Q: The target is a DUF3846 domain-containing protein, or possibly one domain of it: MKGLVFDTENRMQFKDFGEPLLDSLQKEVGGYIEVVHPKYLPEGLCMVVDDEGRLKGSAINNIASVLYGTPEHGQPIVGNAVILREGFVAGERDFVSLTEDDETGLILMLFALGISIKDESEAE
The starting binder is a nanobody: EVQLVESGGGLVQAGGSLRLFCAASGFTSSDYNMSWLRQAPGKRREWVALIHNEDLTNYADSVKDRFTISRDNAKNTVSLQMNSLKPEDTAIYFCARIQWDLLKKPGKEFDYWGQGTQVTVSS

The predicted pose of the binder on its target:
């Protein structure tokens, strides 16, 4: 299951999530998951966050917060965030992998919003 | 009236360099995010490079450190400098304008692009 992770240090990483998917997502976000649909997220995508992140005092996720529309309504996204595509599997709503168009579309959206992403530029 | 016209394509040997140009008309290209895309025979059109209206740049991993996107605002042009060319870079190269209202539509973010210019890299 291919997704995109935004961490609280302004980094992004495309990542393969193993089975069981729920356990892999919960490990990444650090808690039980909540699904949100940020204002600037491209069509068909969703964002997975920690359901209790604010109660835990988790750090603000700047990238996820800009996608969510925080500058316009003041509610930040906190903790790690995972972007996945939503689809239908056996007639039920479920997560599916990001497509190549989704990966490009996310980069184009972040760049258009003026979001600065830290790259792991050190080869070590 | 919006038009994008690509030029500078051609045949080049592997390891060589080529510079592509995109002439914009009907709009001020520095007001928009502009992109280069390419399409090899039998493959999907893929994104190559992006220049922000504030001149920040981003590149596909396959061309990073070999290609440089830039713009000349006096000539209303966007350029793609391609170095260390490989046979895998053989494609038709398109210049395209990103439309803000289309950014939420994966695969459909571009409202105008040109006819393309052919780049062929021989071994």
């Amino acid at each position: 299951m291919k997704g995109l992770v935004f961490d609280t240090e302004n980094r992004m990483q495309f990542k393969d999530f193993g089975e069981p998917l729920l356990d892999s997502l919960q490990k990444e976000v650090g808690g039980y998951i909540e699904v949100v649909h940020p204002k600037y997220l491209p069509e068909g995508l969703c964002m997975v966050v920690d359901d209790e992140g604010r109660l835990k005092g988790s750090a603000i996720n700047n990238i996820a917060s800009v996608l969510y529309g925080t500058p316009e309504h003041g509610q930040p996204i906190v903790g790690n965030a995972v972007i996945l595509r939503e689809g239908f599997v056996a007639g039920e709503r479920d997560f599916v992998s990001l497509t190549e168009d989704d990966e490009t579309g996310l980069i184009l959206m972040l760049f258009a919003l003026g979001i600065s992403i830290k790259d792991e530029s050190e080869a070590e | 009236e919006v038009q994008l016209v690509e030029s500078g394509g051609g045949l080049v040997q592997a390891g060589g360099s080529l510079r592509l140009f995109c002439a914009a008309s009907g709009f001020t290209s520095s007001d928009y995010n502009m992109s280069w895309l390419r399409q090899a025979p039998g493959k999907r059109r893929e994104w190559v490079a992006l220049i922000h209206n504030e001149d920040l740049t981003n590149y596909a991993d396959s061309v990073k450190d070999r290609f440089t996107i830039s713009r000349d605002n006096a000539k209303n042009t966007v350029s793609l400098q391609m170095n260390s060319l490989k046979p895998e870079d053989t494609a038709i190269y398109f210049c395209a304008r990103i439309q803000w209202d289309l950014l939420k539509k994966p695969g459909k973010e571009f409202d105008y692009w040109g006819q393309g210019t052919q780049v062929t890299v021989s071994s």
Where do they meet?

A: Mainly along a target helix bearing Asp101, Leu108, Phe111 and Ala112, and at a target loop from Lys39 to Glu43. All structures and binding effects here are computed, not measured. Numbering is sequential along each chain, with no antibody scheme. Each mutant builds on the working design, meaning the best nanobody so far.

Q: What about isoleucine in place of Leu103 and glutamine in place of Lys104, in CDR3?

A: Leu103 rests on the target's Leu108 and Met109, while Lys104 hydrogen-bonds to its backbone at Lys39 and Glu43. Predicted affinity falls sharply. No reliable complex emerges, so any lost grip on the helix or loop is only an inference.

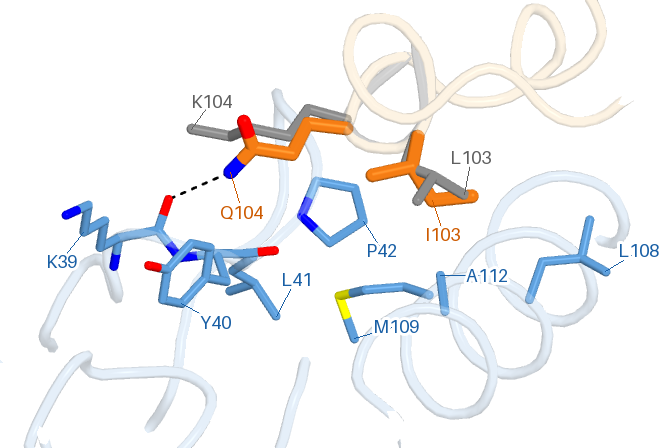
Isoleucine in place of Leu103 and glutamine in place of Lys104, with old side chains gray, new ones orange and target residues, including Lys39 and Leu108, blue. These views use one predicted model apiece and draw its polar contacts as dashes; the text goes by what most predictions agree on, which may be fewer bonds.

Q: And tryptophan in place of Lys104, with methionine in place of Phe110?

A: Lys104 holds the target loop, and Phe110, also in CDR3, lies against target Leu108. This mutant is predicted to bind far worse. Its contacts are uncertain, but tryptophan may fit poorly where a slender lysine reaches the backbone.

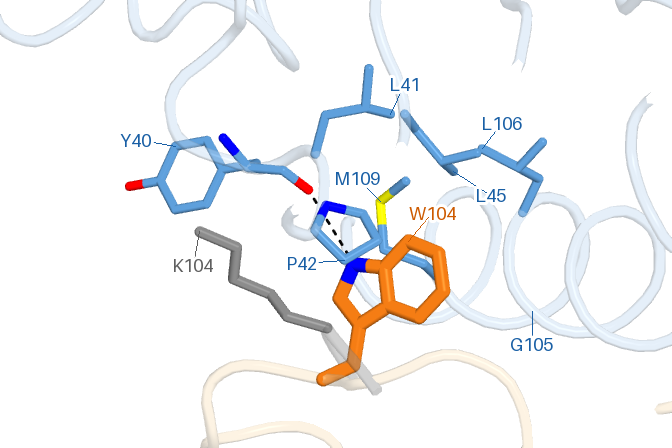
Tryptophan in place of Lys104, near target Tyr40, Pro42 and Met109.

Q: How about methionine in place of Ile98 and lysine in place of Pro106?

A: In CDR3, Ile98 grazes target Leu108, and Pro106 sits against target Pro42 and Asp101. The predicted effect is strongly negative, with no dependable placement. Proline restricts the backbone, so losing it may loosen CDR3.

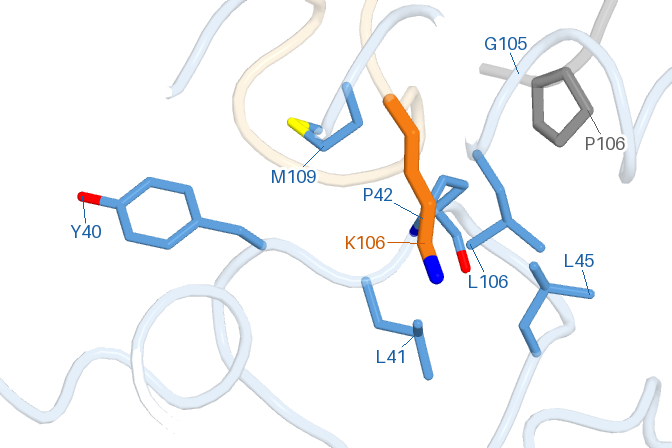
Lysine in place of Pro106, overlaid on the working design's pose, with target Tyr40, Leu41 and Pro42.

Q: Suppose we put asparagine in place of His52, valine in place of Ile98 and glycine in place of Pro106?

A: His52, in CDR2, contacts target Phe111, while the other two meet target Leu108, Pro42 and Asp101. The combination is computed to be highly unfavorable. Its geometry is unresolved, though glycine could make CDR3 too flexible.

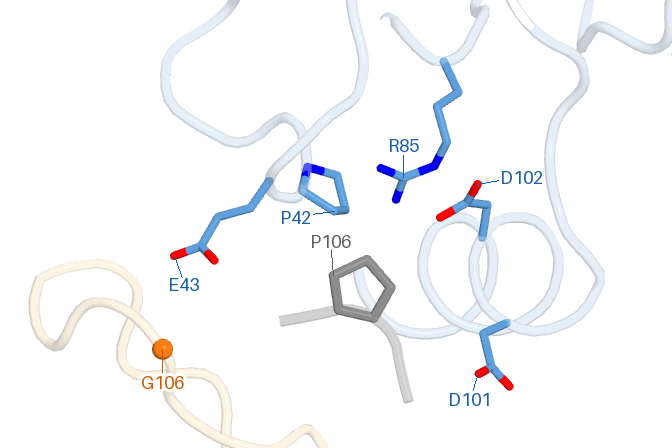
Glycine in place of Pro106, overlaid on the working design's pose, near target Pro42 and Asp101.

Q: What happens with methionine in place of His52 and phenylalanine in place of Leu56?

A: Both original CDR2 residues lean on target Phe111. Predicted affinity drops steeply. There is no trustworthy structure to explain it, but simply adding hydrophobic surface around that ring seems insufficient.

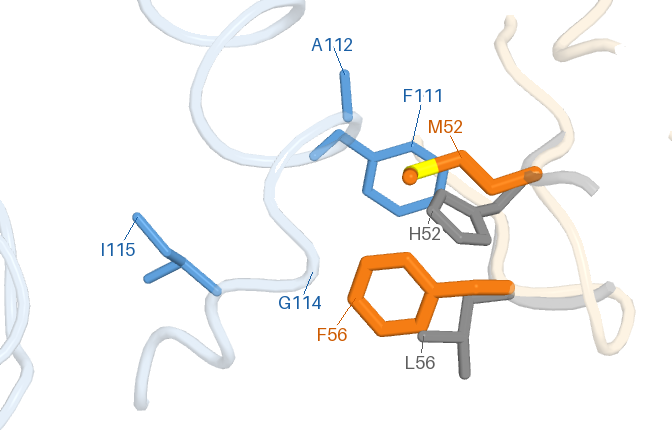
Methionine in place of His52 and phenylalanine in place of Leu56, overlaid on the working design's pose, near target Phe111.

Q: And aspartate in place of Leu50, tryptophan in place of His52 and isoleucine in place of Leu56?

A: All three touch target Phe111, and Leu50 also meets target Leu108. The mutant is predicted to bind much worse and cannot be placed reliably. Burying a charge against hydrophobic side chains is one plausible cost.

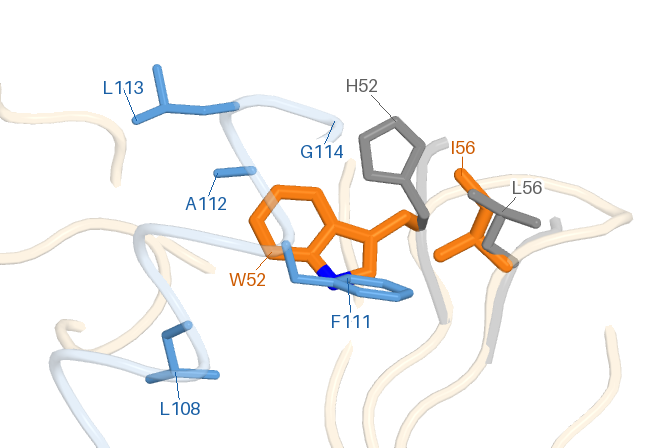
Tryptophan in place of His52 and isoleucine in place of Leu56, overlaid on the working design's pose, near target Leu108 and Phe111.

Q: What of leucine in place of Ile98 and aspartate in place of Glu109?

A: Glu109, in CDR3, lies along target Leu108, which Ile98 only brushes. The predicted effect is large and negative. The new contacts are unknown, but even similar side chains differ in reach and branching, which may matter here.

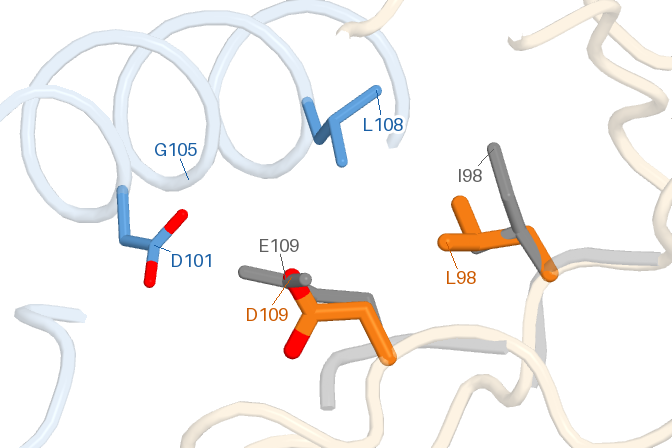
Leucine in place of Ile98 and aspartate in place of Glu109, overlaid on the working design's pose, near target Leu108.

Q: How does serine in place of His52 fare with alanine in place of Lys104?

A: His52 meets target Phe111, and Lys104 bonds to the target loop. Predicted affinity falls a long way, and the binding mode is unclear. Alanine's side chain cannot hydrogen-bond to target Lys39, which may contribute.

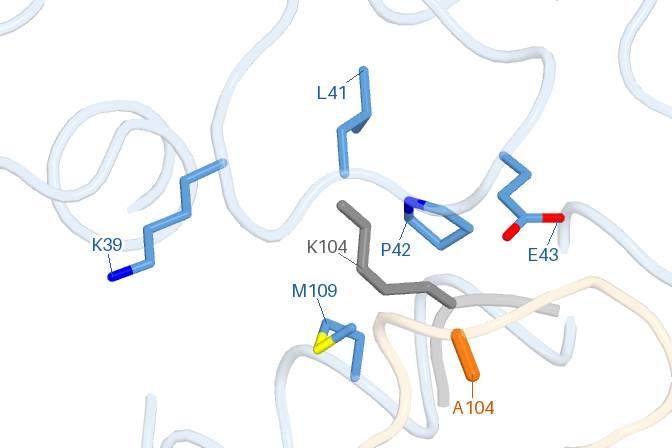
Alanine in place of Lys104, overlaid on the working design's pose, near target Lys39 and Glu43.

Q: What about asparagine in place of His52 and leucine in place of Trp100?

A: His52 touches target Phe111, and CDR3's Trp100 covers target Ala112 and Leu113. This pair is predicted to bind worse. Without a credible model of the complex, neither mutation can be singled out.

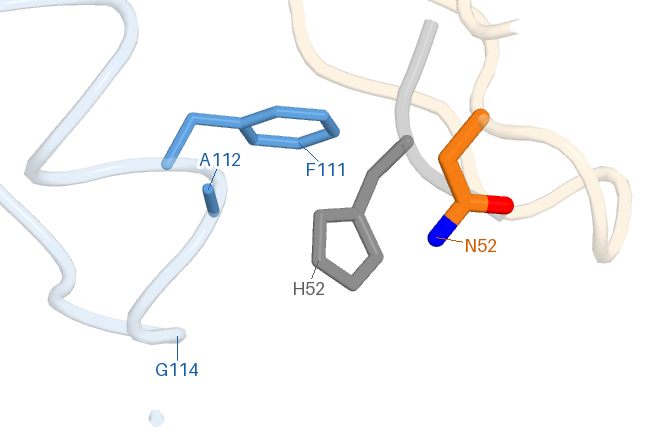
Asparagine in place of His52, near target Phe111 and Ala112.

Q: And phenylalanine in place of Leu50, with tyrosine in place of Thr57?

A: In CDR2, Leu50 nestles against target Leu108 and Phe111, while Thr57 skims the latter. The change is computed to be very unfavorable. No firm arrangement emerges, though two added rings might crowd the helix.

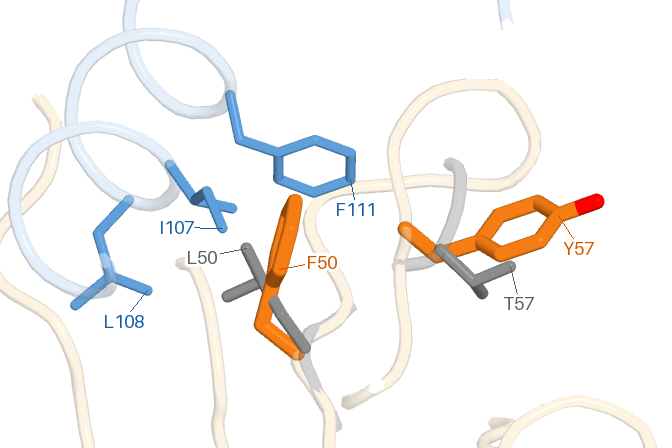
Phenylalanine in place of Leu50 and tyrosine in place of Thr57, overlaid on the working design's pose, near target Leu108 and Phe111.

Q: What follows from arginine in place of His52 and asparagine in place of Gly107?

A: His52 lies on target Phe111, and CDR3's Gly107 just reaches target Asp101. Predicted affinity falls heavily, leaving the contacts undefined. Arginine may be too long, or CDR3 may need glycine's backbone freedom.

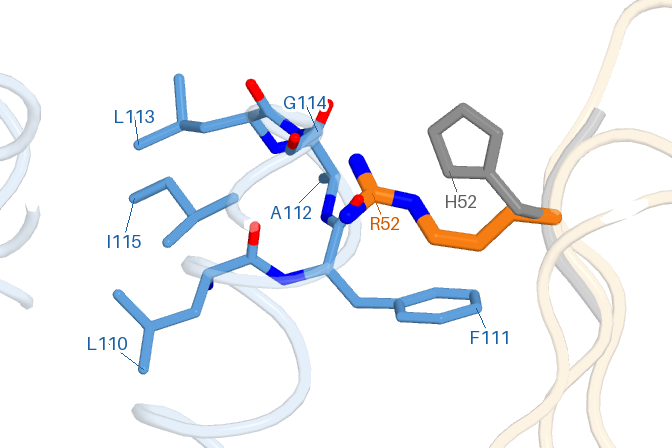
Arginine in place of His52, overlaid on the working design's pose, near target Phe111 and Ala112.

Q: How about phenylalanine in place of Asn33 and arginine in place of Leu56?

A: Asn33, in CDR1, hardly reaches target Ala112, and Leu56 rests on target Phe111. Predicted affinity rises, and this becomes the working design. Phe33 now presses on Ala112, while Arg56 hydrogen-bonds to the backbone of Phe111. The fuller packing, the new bond or both could be responsible.

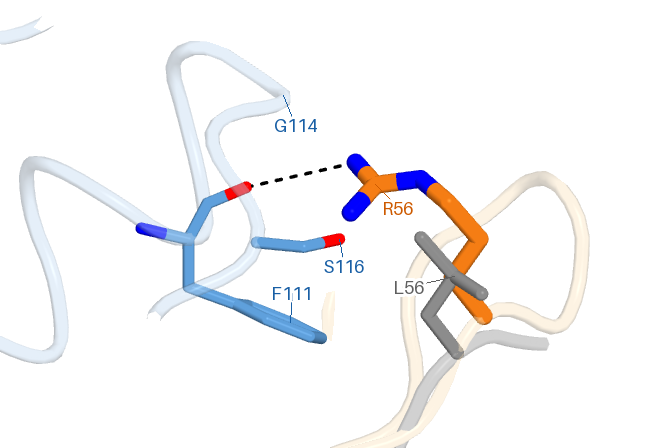
Arginine in place of Leu56, near target Phe111, Gly114 and Ser116.

Q: What about leucine in place of Phe33, aspartate in place of Leu50 and lysine in place of Gly107?

A: On the target, Phe33 covers Ala112, Leu50 meets Leu108 and Phe111, and Gly107 grazes Asp101. The predicted effect is strongly negative. The complex is unresolved, but aspartate in a hydrophobic patch is again a suspect.

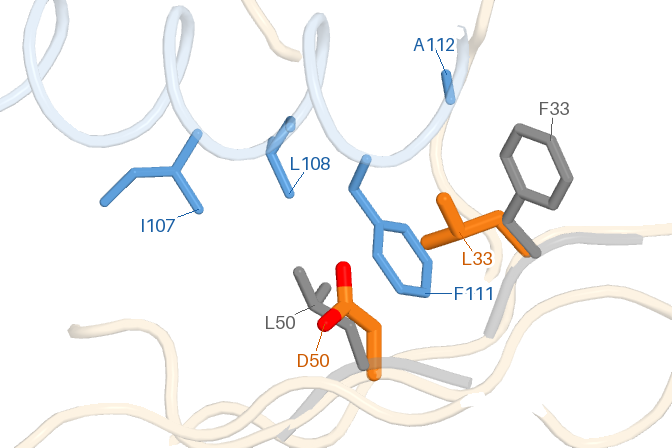
Leucine in place of Phe33 and aspartate in place of Leu50, overlaid on the working design's pose, near target Leu108, Phe111 and Ala112.

Q: And serine in place of His52, glycine in place of Asp55 and asparagine in place of Gln99?

A: His52 contacts target Phe111, whereas Asp55 in CDR2 and Gln99 in CDR3 make no lasting contact. The mutant is predicted to bind better, so all three mutations are kept. Ser52 still meets Phe111 and the others still lack steady partners, so the contacts do not explain the gain. It does suggest that serine was not the main problem when paired with alanine at binder position 104.

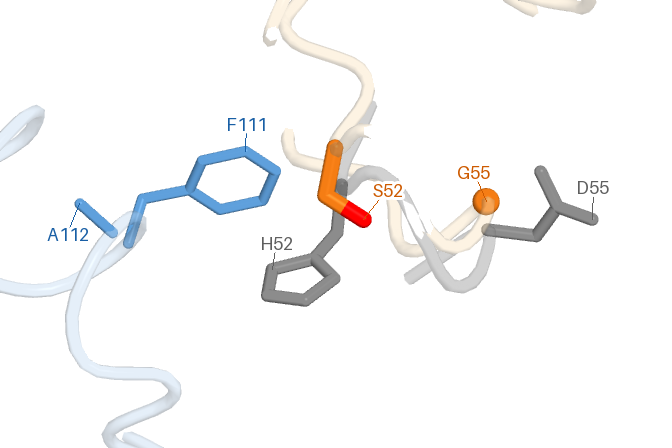
Serine in place of His52 and glycine in place of Asp55, with target Phe111 and Ala112.

Q: What of leucine in place of Ile51 and leucine in place of Trp100?

A: Ile51, in CDR2, brushes target Phe111, and Trp100 now rests on target Ala112. The pair is computed to be favorable and joins the working design. Both leucines touch those partners only lightly, but the binder's Phe110 gains contact with target Thr104, perhaps because CDR3 settles differently. Leu100 also appears in an earlier, poorer mutant, so the accompanying residues seem to matter.

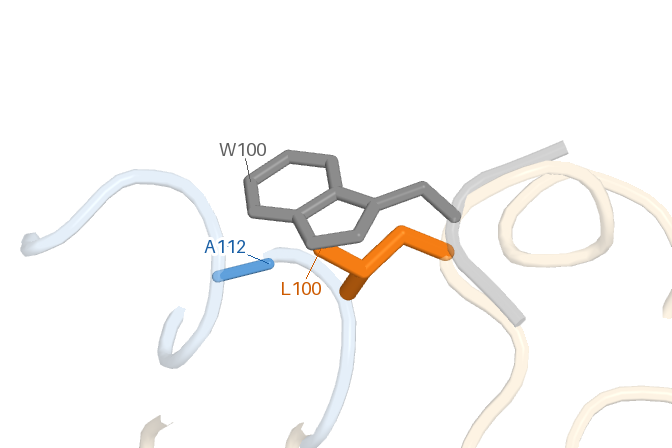
Leucine in place of Trp100, near target Ala112.

Q: How about leucine in place of Lys104 and aspartate in place of Glu109?

A: Lys104 bonds to the target backbone at Lys39 and Glu43, and Glu109 lies against target Leu108. Predicted affinity falls sharply. Leu104 keeps the backbone-to-backbone bond with Glu43 and meets target Tyr40 and Met109, while Asp109 still touches Leu108. However, the Lys39 bond disappears, and the binder's Pro106 leaves target Asp101. Hydrophobic contact apparently does not make up for those losses.

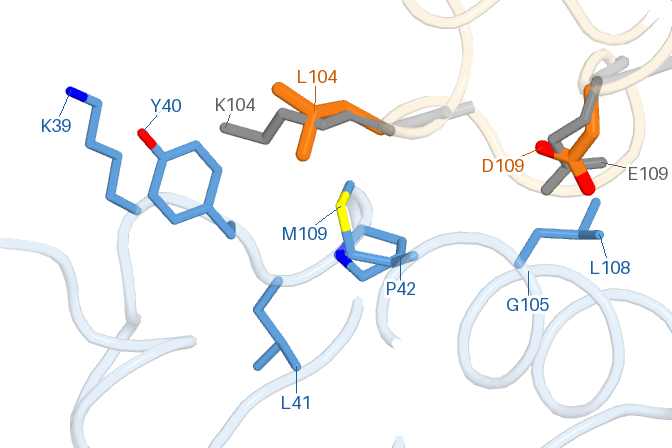
Leucine in place of Lys104 and aspartate in place of Glu109, near target Lys39, Tyr40, Leu108 and Met109.

Q: And glycine in place of Asn58, with leucine in place of Pro106?

A: Asn58, in CDR2, flanks target Phe111, and Pro106 sits on target Pro42 and Asp101. This mutant is predicted to bind far worse. Gly58 scarcely reaches Phe111, and Leu106 finds no stable partner. The binder's Arg56 also stops packing against Phe111, and its Lys105 loses a salt bridge to target Glu43, suggesting that both CDRs loosen.

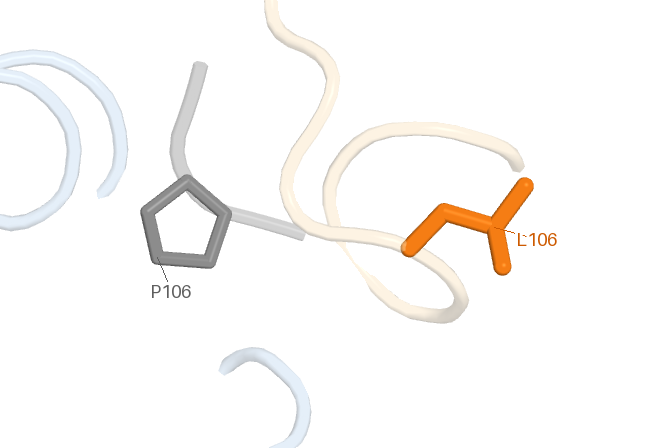
Leucine in place of Pro106, with the old binder overlaid on the new pose and no target residue close enough to draw.

Q: What about phenylalanine in place of Ser52 and asparagine in place of Pro106?

A: Ser52 touches target Phe111, and Pro106 spans target Pro42 and Asp101. The pair is computed to be highly unfavorable. With no reliable structure, crowding in CDR2 and lost rigidity in CDR3 remain conjectures.

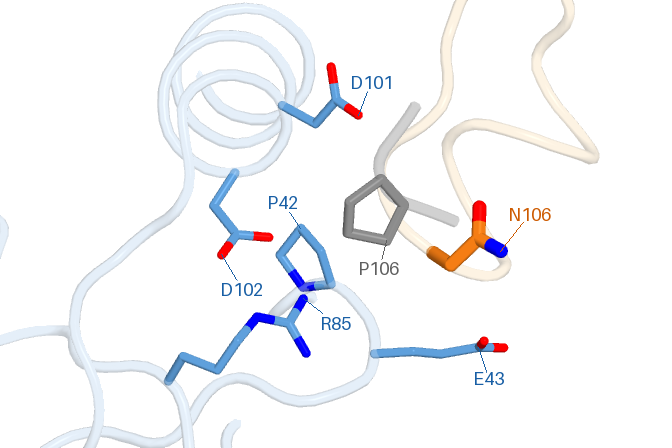
Asparagine in place of Pro106, overlaid on the working design's pose, near target Pro42 and Asp101.

Q: Which design comes out best overall?

A: The working design carrying Phe33, Leu51, Ser52, Gly55, Arg56, Asn99 and Leu100. It is predicted to bind far better than the start, and its interface is modelled with confidence. Its sequence is: EVQLVESGGGLVQAGGSLRLFCAASGFTSSDYFMSWLRQAPGKRREWVALLSNEGRTNYADSVKDRFTISRDNAKNTVSLQMNSLKPEDTAIYFCARINLDLLKKPGKEFDYWGQGTQVTVSS

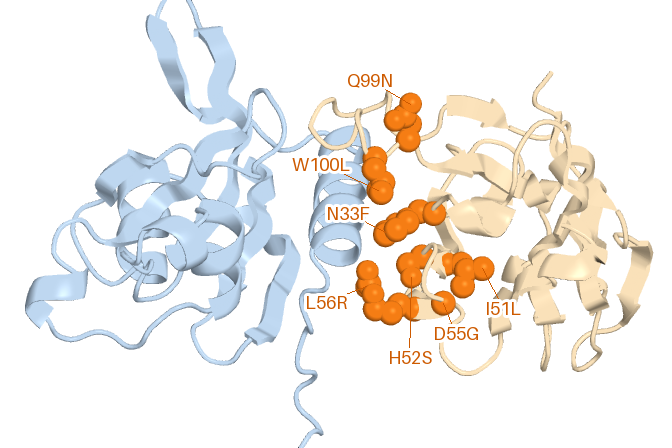
The final complex, with the target pale blue, the binder pale orange and side chains that differ from the start as orange spheres.

Q: So what does this target want from a binder?

A: The predictions favor snug coverage of the target's hydrophobic Leu108, Phe111 and Ala112. The binder supplies it with aliphatic Leu50 and Leu103, aromatic Phe33 and Phe110, a small Ser52, and packing from Asn58 and Glu109. Around that patch, they favor long, basic binder residues: Arg56 and Lys104 for hydrogen bonds to the target backbone, and Lys105 for a salt bridge to target Glu43. In the unvaried framework, Arg44 pairs with target Glu100 and Asp101, and Trp47 covers target Ile107.

They disfavor replacing the binder's Lys104, Pro106 or Gly107, shortening its Glu109, putting aspartate or phenylalanine at position 50, and adding bulk at position 52. Every mutant combines several mutations, so each of these single-position preferences is an inference.